# Side-chain swaps in a minibinder against a DUF4440 domain protein

The target was a DUF4440 domain-containing protein from Flavobacteriaceae.

Target sequence: MKKLIKILLPALVLTLFTSYSYSQRTDFSDRQAIIETTENFFIGDHTASIEHKKLSMHKKGAYRYIKRDGTYDEFIFDLDSAEADTRYKEEILSIEIYGKLALVRARLATNNGKAHYKLFTLHKADGKWKITTITWGSEIKL

Starting binder: DKVRHRLEHIEEIALDEIEDVEELAAINPALAPRLEQLRQRLAAIQALIDNPEAPPTPEQVPEAFARFQAALFAPL

Computed backbone of the complex, before any changes:
């Protein structure tokens, strides 16, 4: 028992340290690219910019959510059209990266003193991060 | 119908915003005129969705959403 603990504990610590160091090295450039992709989505909304929508959204990227009547909706973005949406001041709160998958949580503040929250799911393909799913809840506690 | 689906998405947005303003107007009566304007913009969106004689056009989508947002931002 004591010999196994003396051997296994240092090996476990080294394994945890190397995994942490590897994650830190690979996440830096990915984190910046994910921020840029997400901010391109915000710019696309604010300015009705098709260019920024294409830089941010996967071609099958969609809002995926439960409507107020309880039914599911999948609203796939039309990358050939845009309408301006200036309701929000957006703030990225967190970024989580799992290899070629990422989750971004953002706070969307309105002029009425309430905030909404969106979750963005991104995937890395061909060296680029693209948003594949956006979802949000309809209820915000203040 | 892509255009109708875009309007239905904007309708969901409008319902969410109106719910927020309803909660705030319950404690701030100055918001009542804004709430009324938002309800009028929602009804206009719904009329475009529900028009049996003409499907909505692509140009009506950004126009309807811009009018809703103008009501949302209107000074009190």
């Amino acid at each position: 028992m004591k010999k196994l603990i003396k051997i296994l504990l240092p090996a476990l610590v080294l394994t945890l340290f190397t995994s942490y160091s590897y994650s830190q090295r690979t996440d830096f450039s990915d984190r910046q690219a994910i921020i840029e992709t997400t901010e391109n989505f915000f710019i696309g909304d604010h300015t009705a910019s098709i260019e920024h929508k294409k830089l941010s959204m996967h071609k099958k990227g969609a809002y995926r959510y439960i409507k107020r009547d309880g039914t599911y909706d999948e609203f796939i973005f039309d990358l050939d059209s845009a309408e301006a949406d200036t309701r929000y001041k957006e703030e990225i709160l967190s970024i989580e990266i799992y290899g070629k998958l990422a989750l971004v949580r953002a706070r969307l503040a309105t002029n009425n003193g309430k905030a909404h929250y969106k979750l963005f799911t991104l995937h890395k393909a061909d060296g680029k991060w693209k948003i594949t799913t956006i979802t949000w809840g309809s209820e915000i506690k203040l | 119908d892509k255009v109708r689906h875009r309007l239905e998405h904007i309708e969901e947005i409008a319902l969410d915003e109106i719910e927020d303003v309803e909660e705030l107007a319950a404690i701030n009566p100055a918001l009542a005129p804004r709430l009324e304007q938002l309800r009028q913009r929602l009804a206009a969106i719904q009329a475009l969705i529900d028009n049996p004689e003409a499907p909505p056009t692509p140009e009506q989508v950004p126009e309807a959403f811009a009018r809703f947002q103008a009501a949302l931002f209107a000074p009190l």

All structures and binding outcomes here came from computed models of the complex, not from measurements.

## Helices 1 and 3 of the binder

The first variant put H5R, Q60R and Q69A into the starting binder, which served as the reference (the best design so far). H5 had hydrogen-bonded to target D73 and rested on F75, Q60 had no steady partner, and Q69 had hydrogen-bonded to the target's A84–T86 loop and touched R87. Computed against the reference, the trio was strongly negative for binding. No reliable pose emerged, so the cause stayed unclear.

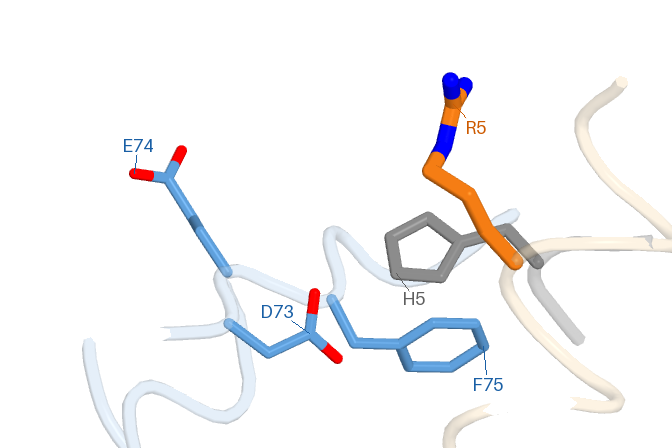
H5R laid onto the earlier pose near target D73, E74 and F75, with the old side chain gray, the new one orange and target residues blue. The close-ups each come from a single predicted structure, whose polar contacts are dashed; the description keeps to bonds found in a majority of the models.

Next came I13W, V21Y and F73L. I13 had touched target R87, V21 had grazed N112, and F73 had lain against T86, R87 and N111. By the model's reckoning this was a stronger binder, and it became the reference. W13 reached target Y63 and W136 as well as R87, Y21 still only grazed N112, and L73 kept R87 while its backbone hydrogen-bonded to N111. Extra aromatic contact may have helped, though no swap was tested alone.

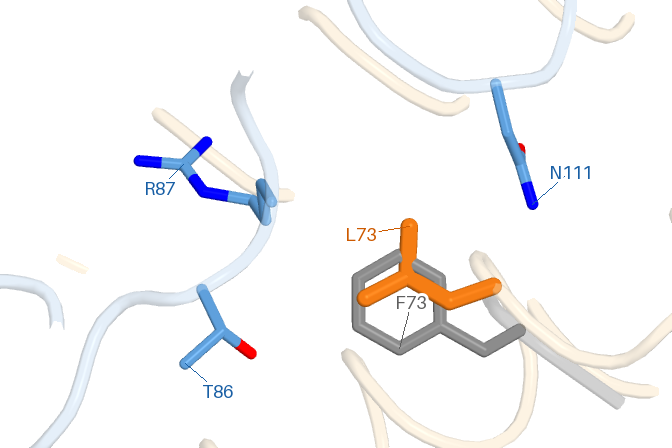
F73L beside target T86, R87 and N111.

K2N, L15I and Q69E changed a lysine that brushed target D78, a leucine on R68 and the loop-bonding glutamine. The predicted classification was affinity-reducing. The binder shifted: N2 hydrogen-bonded to target D78 and E83, I15 stayed on R68, and E69 moved to N111. Binder R6 and H9 both left target F75, perhaps costing more than the new bonds repaid.

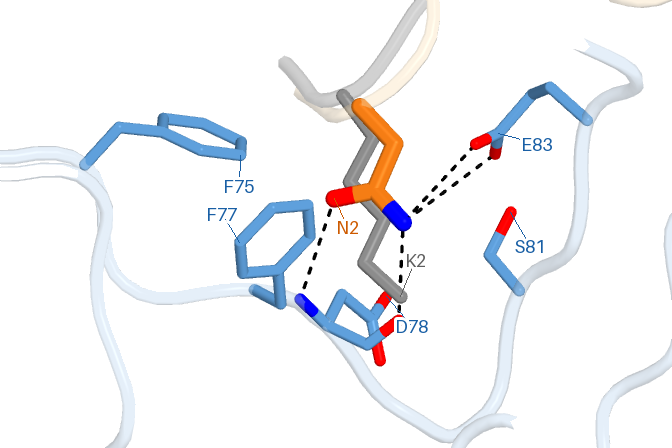
K2N near target F75, D78 and E83, with the old binder laid onto the new pose.

Another variant combined H9N, L15F and F65H. H9 had nestled among target Y63, Y65, F75 and W136, hydrogen-bonding to Y65; L15 had touched R68, and F65 had covered D85 and R87. The computed comparison was heavily negative for binding. N9 kept the hydrogen bond but none of the packing, F15 remained on R68, and H65 traded R87 for a bond to E83. Lost nonpolar contact was a plausible cause.

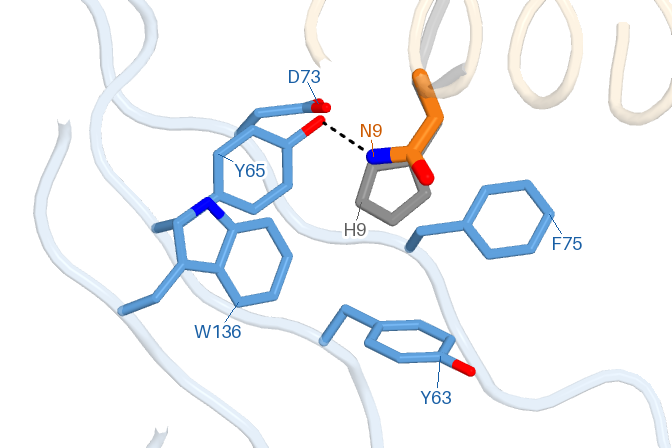
H9N among target Y63, Y65, F75 and W136.

E12D, L15E and P62S followed. E12 had touched target K67 and held R68 by a salt bridge and a bond to its backbone, L15 had leaned on R68, and P62 had skimmed E83. The model rated this a much weaker binder. The pose moved, D12 only brushed K67, E15 found no lasting partner, and S62 still skimmed E83. Aspartate was probably too short to replace glutamate here.

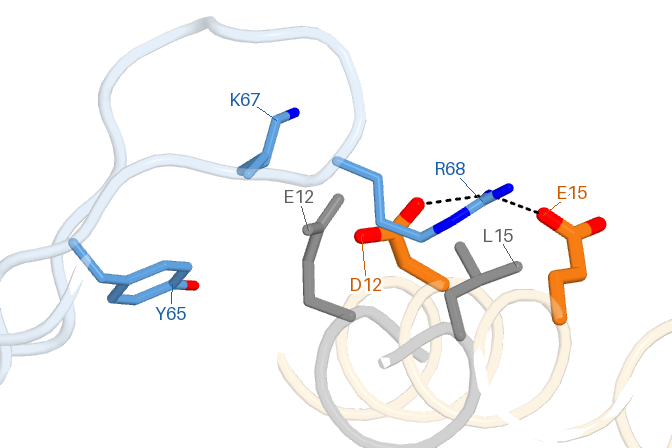
E12D and L15E near target Y65, K67 and R68.

## The target's A84–R87 loop

W13I, N51S and Q69M replaced the tryptophan on target Y63, R87 and W136, an asparagine with no steady contact, and the glutamine bonded to this loop. The set was predicted to reduce affinity. I13 hardly reached R87, S51 stayed out of contact, and M69 touched R87 without hydrogen bonds. Thinner contact at both 13 and 69 may have contributed.

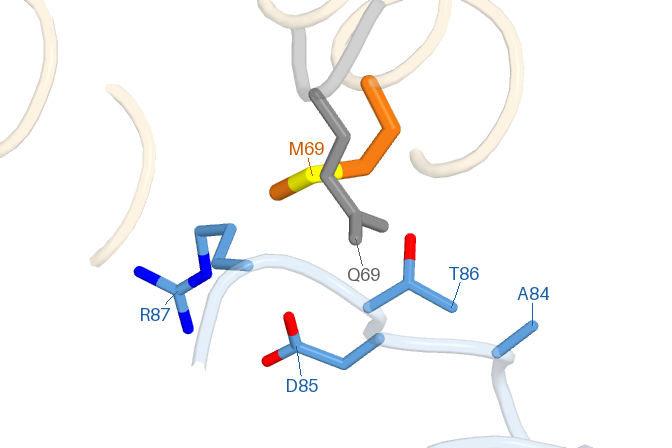
Q69M beside target A84, D85, T86 and R87.

Q69L was then tried alone, removing the amide that bonded to target A84 and T86. Computed against the reference, it was sharply negative for binding. The model could not place the binder confidently, suggesting that this particular design depended on those hydrogen bonds.

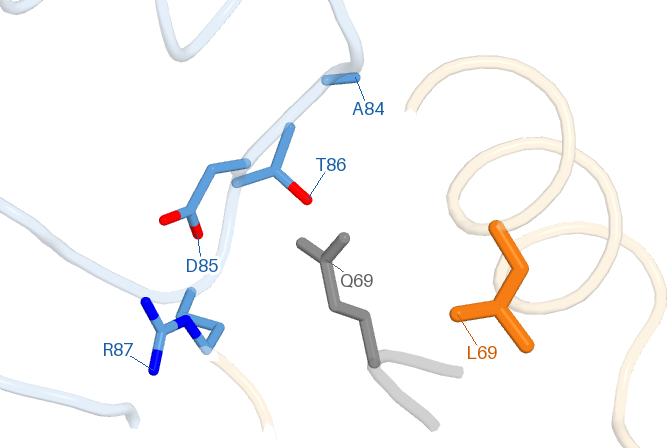
Q69L laid onto the earlier pose beside target A84 through R87.

## Target R68 and the aromatic patch

The next swaps were E12D, D16E and L73K. E12 and D16 had both salt-bridged to target R68, D16 also bonding to W136 and S138, while L73 had contacted R87 and N111. By the model's reckoning, binding weakened. D12 touched K67 and R68, E16 turned to H116, and K73 hydrogen-bonded to T86. Both salt bridges vanished with the charges unchanged, so side-chain length probably mattered.

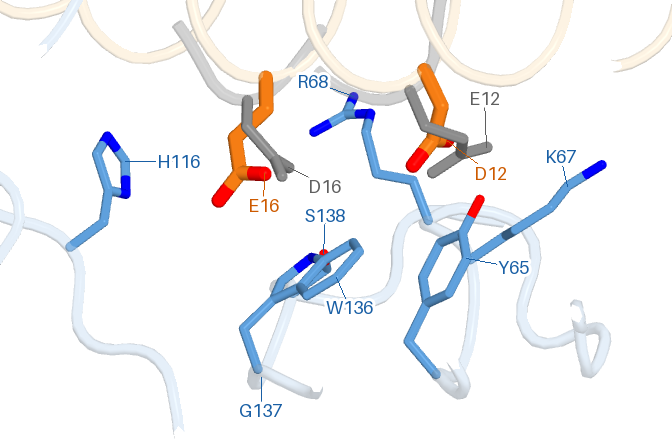
E12D and D16E near target K67, R68, H116, W136 and S138.

D16R, F65E and A74S altered that same aspartate, the phenylalanine on target D85 and R87, and an alanine with no steady contact. The predicted class was strongly affinity-reducing. No dependable pose came out, but repulsion was conceivable: R16 would face target R68, and E65 would face D85.

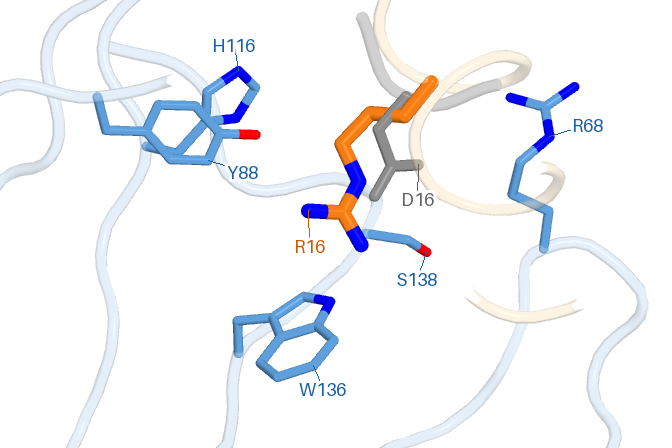
D16R near target R68, H116, W136 and S138.

H9M, on its own, replaced the histidine that sat among the target's aromatic rings and bonded to Y65. The computed result was positive for binding, and this variant became the reference. M9 packed against Y63, Y65 and F75, giving up W136 and the hydrogen bond, while binder K2 gained contact with F75. A flexible, nonpolar side chain apparently suited these rings better than a polar one.

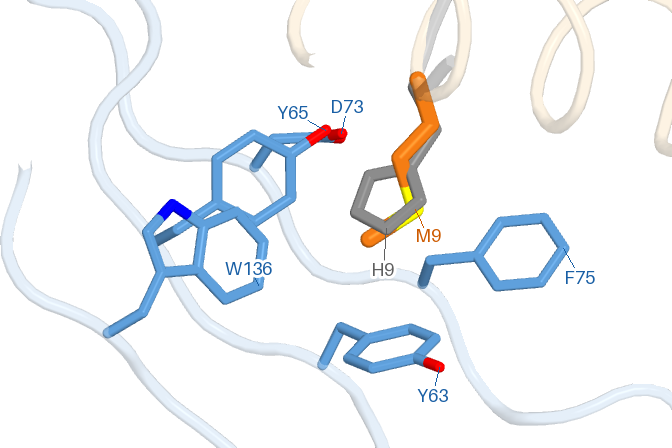
H9M among target Y63, Y65, F75 and W136.

## Contacts around target E83 and R87

W13I, P62A and Q69L came next. W13 now touched target Y63 and R87, P62 touched E83, and Q69 still bonded to the loop. The model judged this a stronger binder, making it the new reference. I13 and L69 both packed on R87, and A62 on E83. Elsewhere, binder V61 reached target E83 and binder D20 salt-bridged to K114. Q69L had fared badly alone, so its effect evidently depended on context, here including M9, I13 and A62.

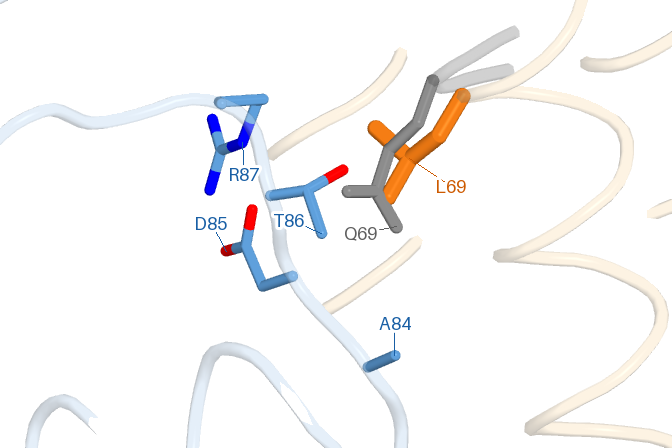
Q69L beside target A84, D85, T86 and R87.

H5K, D16W and L69T changed the histidine on target D73 and F75, the aspartate paired with R68, and the leucine on R87. Predicted affinity fell steeply. K5 salt-bridged to D73 but left F75, W16 lay on S138, and T69 kept R87. Losing the charge pair with R68 was one likely cost.

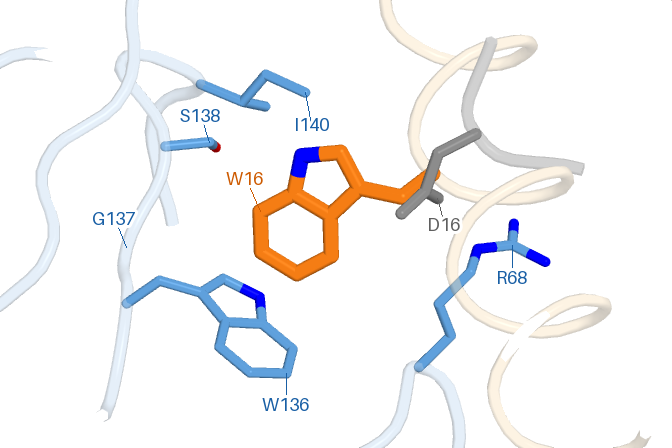
D16W near target R68, W136, S138 and I140.

I13K, L24E and A62N replaced residues that had touched target R87, N112 (faintly) and E83, respectively. Computed against the reference, they were very negative for binding. E24 stayed peripheral, and N62 bonded to the backbone of target A82. K13 gained a salt bridge to D85 but sat close to the positive R87, which may have outweighed it.

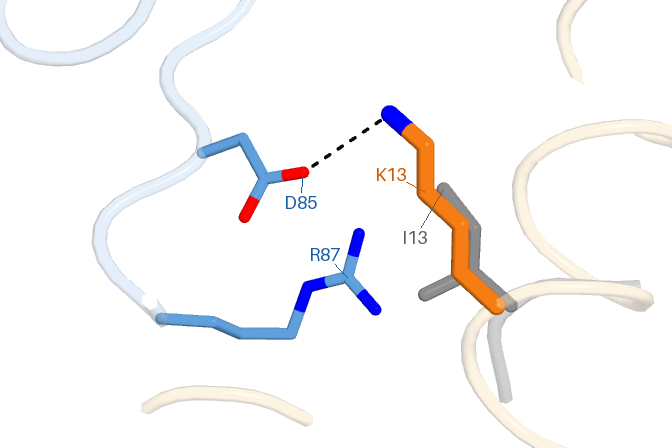
I13K beside target D85 and R87.

## Packing and charge along the two helices

M9L, E12K and L69A altered the methionine on the aromatic patch, the glutamate on target R68 and the leucine on R87. The model made this a far weaker binder and gave no trustworthy pose. Placing lysine beside target K67 and R68 was a reasonable suspect, though either other swap could have contributed.

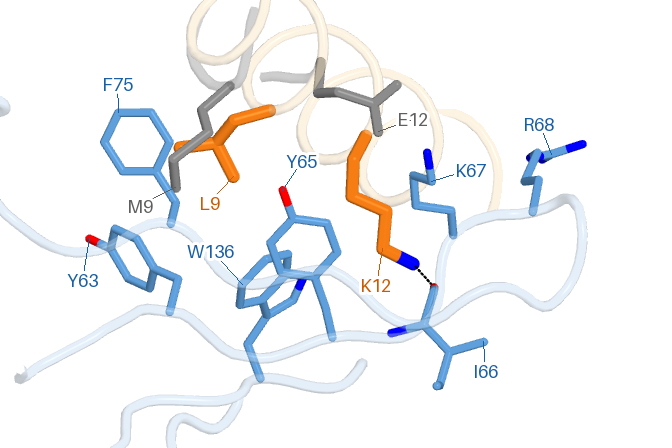
M9L and E12K near target Y63, Y65, K67, R68 and F75.

In the variant with I10V, D16S and F65H, the old residues had contacted target E83, R68 and the A84–D85 pair, respectively. Its predicted classification was strongly affinity-reducing. V10 lost steady contact, S16 scarcely reached R68, and H65 exchanged its packing for a hydrogen bond to E83. Smaller side chains probably left too little holding the interface together.

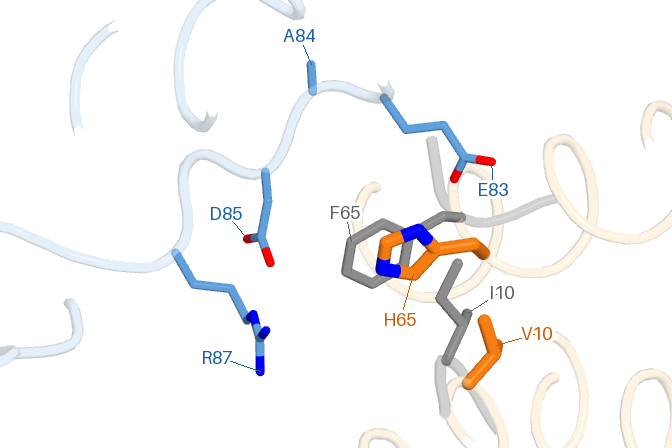
F65H and I10V near target E83, A84, D85 and R87.

E17L, D20Y and L69F replaced acids that had salt-bridged to target R87 and K114, plus the leucine on R87. The computation came out strongly negative for binding. Without a credible pose, lost charge pairing and crowding by the new rings both remained guesses.

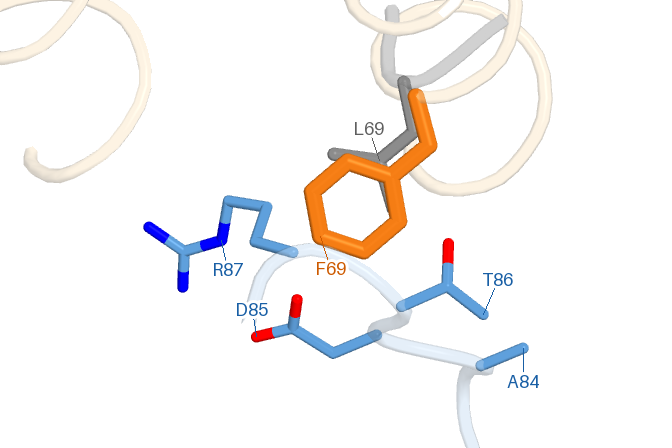
L69F laid onto the earlier pose beside target A84 through R87.

R6Q, E12M and L69A followed. R6 had lain on target F75 and salt-bridged to E83, E12 had bonded to the R68 backbone, and L69 had touched R87. By the model's reckoning, this was a much poorer binder. Its placement was again uncertain; removing polar anchors while trimming position 69 may have been too much.

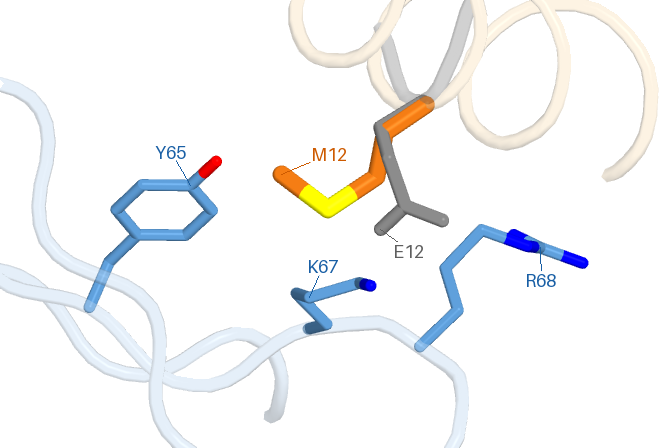
E12M laid onto the earlier pose near target Y65, K67 and R68.

K2F, M9H and L24H changed the lysine on target F75 and D78, the methionine on Y63, Y65 and F75, and a leucine grazing N112. They were predicted to cut affinity substantially. F2 added target F77, and H24 had no steady contact. H9 regained Y65 bonding and W136 but missed Y63 and F75, while binder I13 and E17 stopped packing on R87. This fitted the earlier preference for methionine without isolating it.

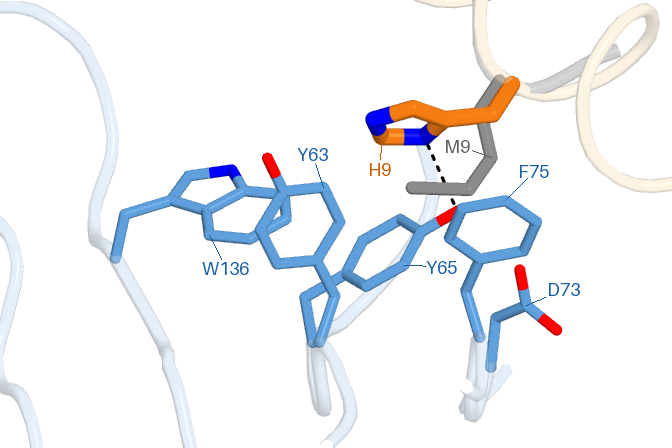
M9H among target Y63, Y65, F75 and W136.

F65L alone replaced the ring resting on target A84 and D85. Computed against the reference, it was about flat for binding, and the reference was kept. L65 retained D85, suggesting that a ring was not essential here.

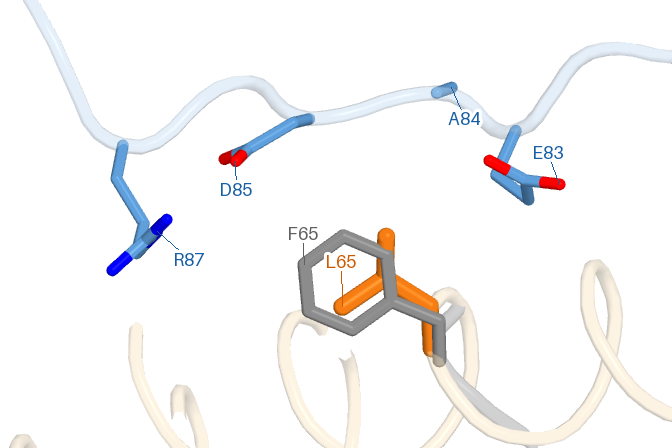
F65L near target E83, A84, D85 and R87.

## What the target wanted

The best design carried H9M, V21Y, P62A, Q69L and F73L, with position 13 back at isoleucine. It had a confidently modelled interface and was predicted to bind far better than the start.

Final binder: DKVRHRLEMIEEIALDEIEDYEELAAINPALAPRLEQLRQRLAAIQALIDNPEAPPTPEQVAEAFARFLAALLAPL

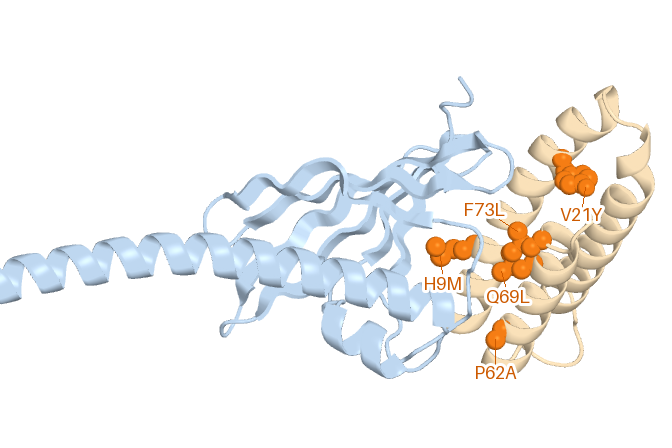
The final complex, with the target pale blue, the binder pale orange and side chains changed from the start as orange spheres.

The predictions favored nonpolar packing flanked by matched charges. The clearest single gain was methionine at binder position 9, against target Y63, Y65 and F75. Nearby, binder H5 and R6 covered F75 and paired with target D73 and E83.

Along helix 1, the favored designs kept acids facing the target's basic residues: E12, D16 and E19 at R68, E17 at R87, and D20 and E23 at K114. Variants that changed length or charge at 12 or 16 always fared worse, although other swaps always came with them.

Binder I13, L69 and L72 packed on target R87, and position 65 accepted phenylalanine or leucine. Position 69 needed care, since leucine replaced the hydrogen-bonding glutamine successfully only alongside other changes. Overall, the predictions argued against positive charges beside target R68 or R87, and against trading packing at binder 9 or 65 for a hydrogen bond.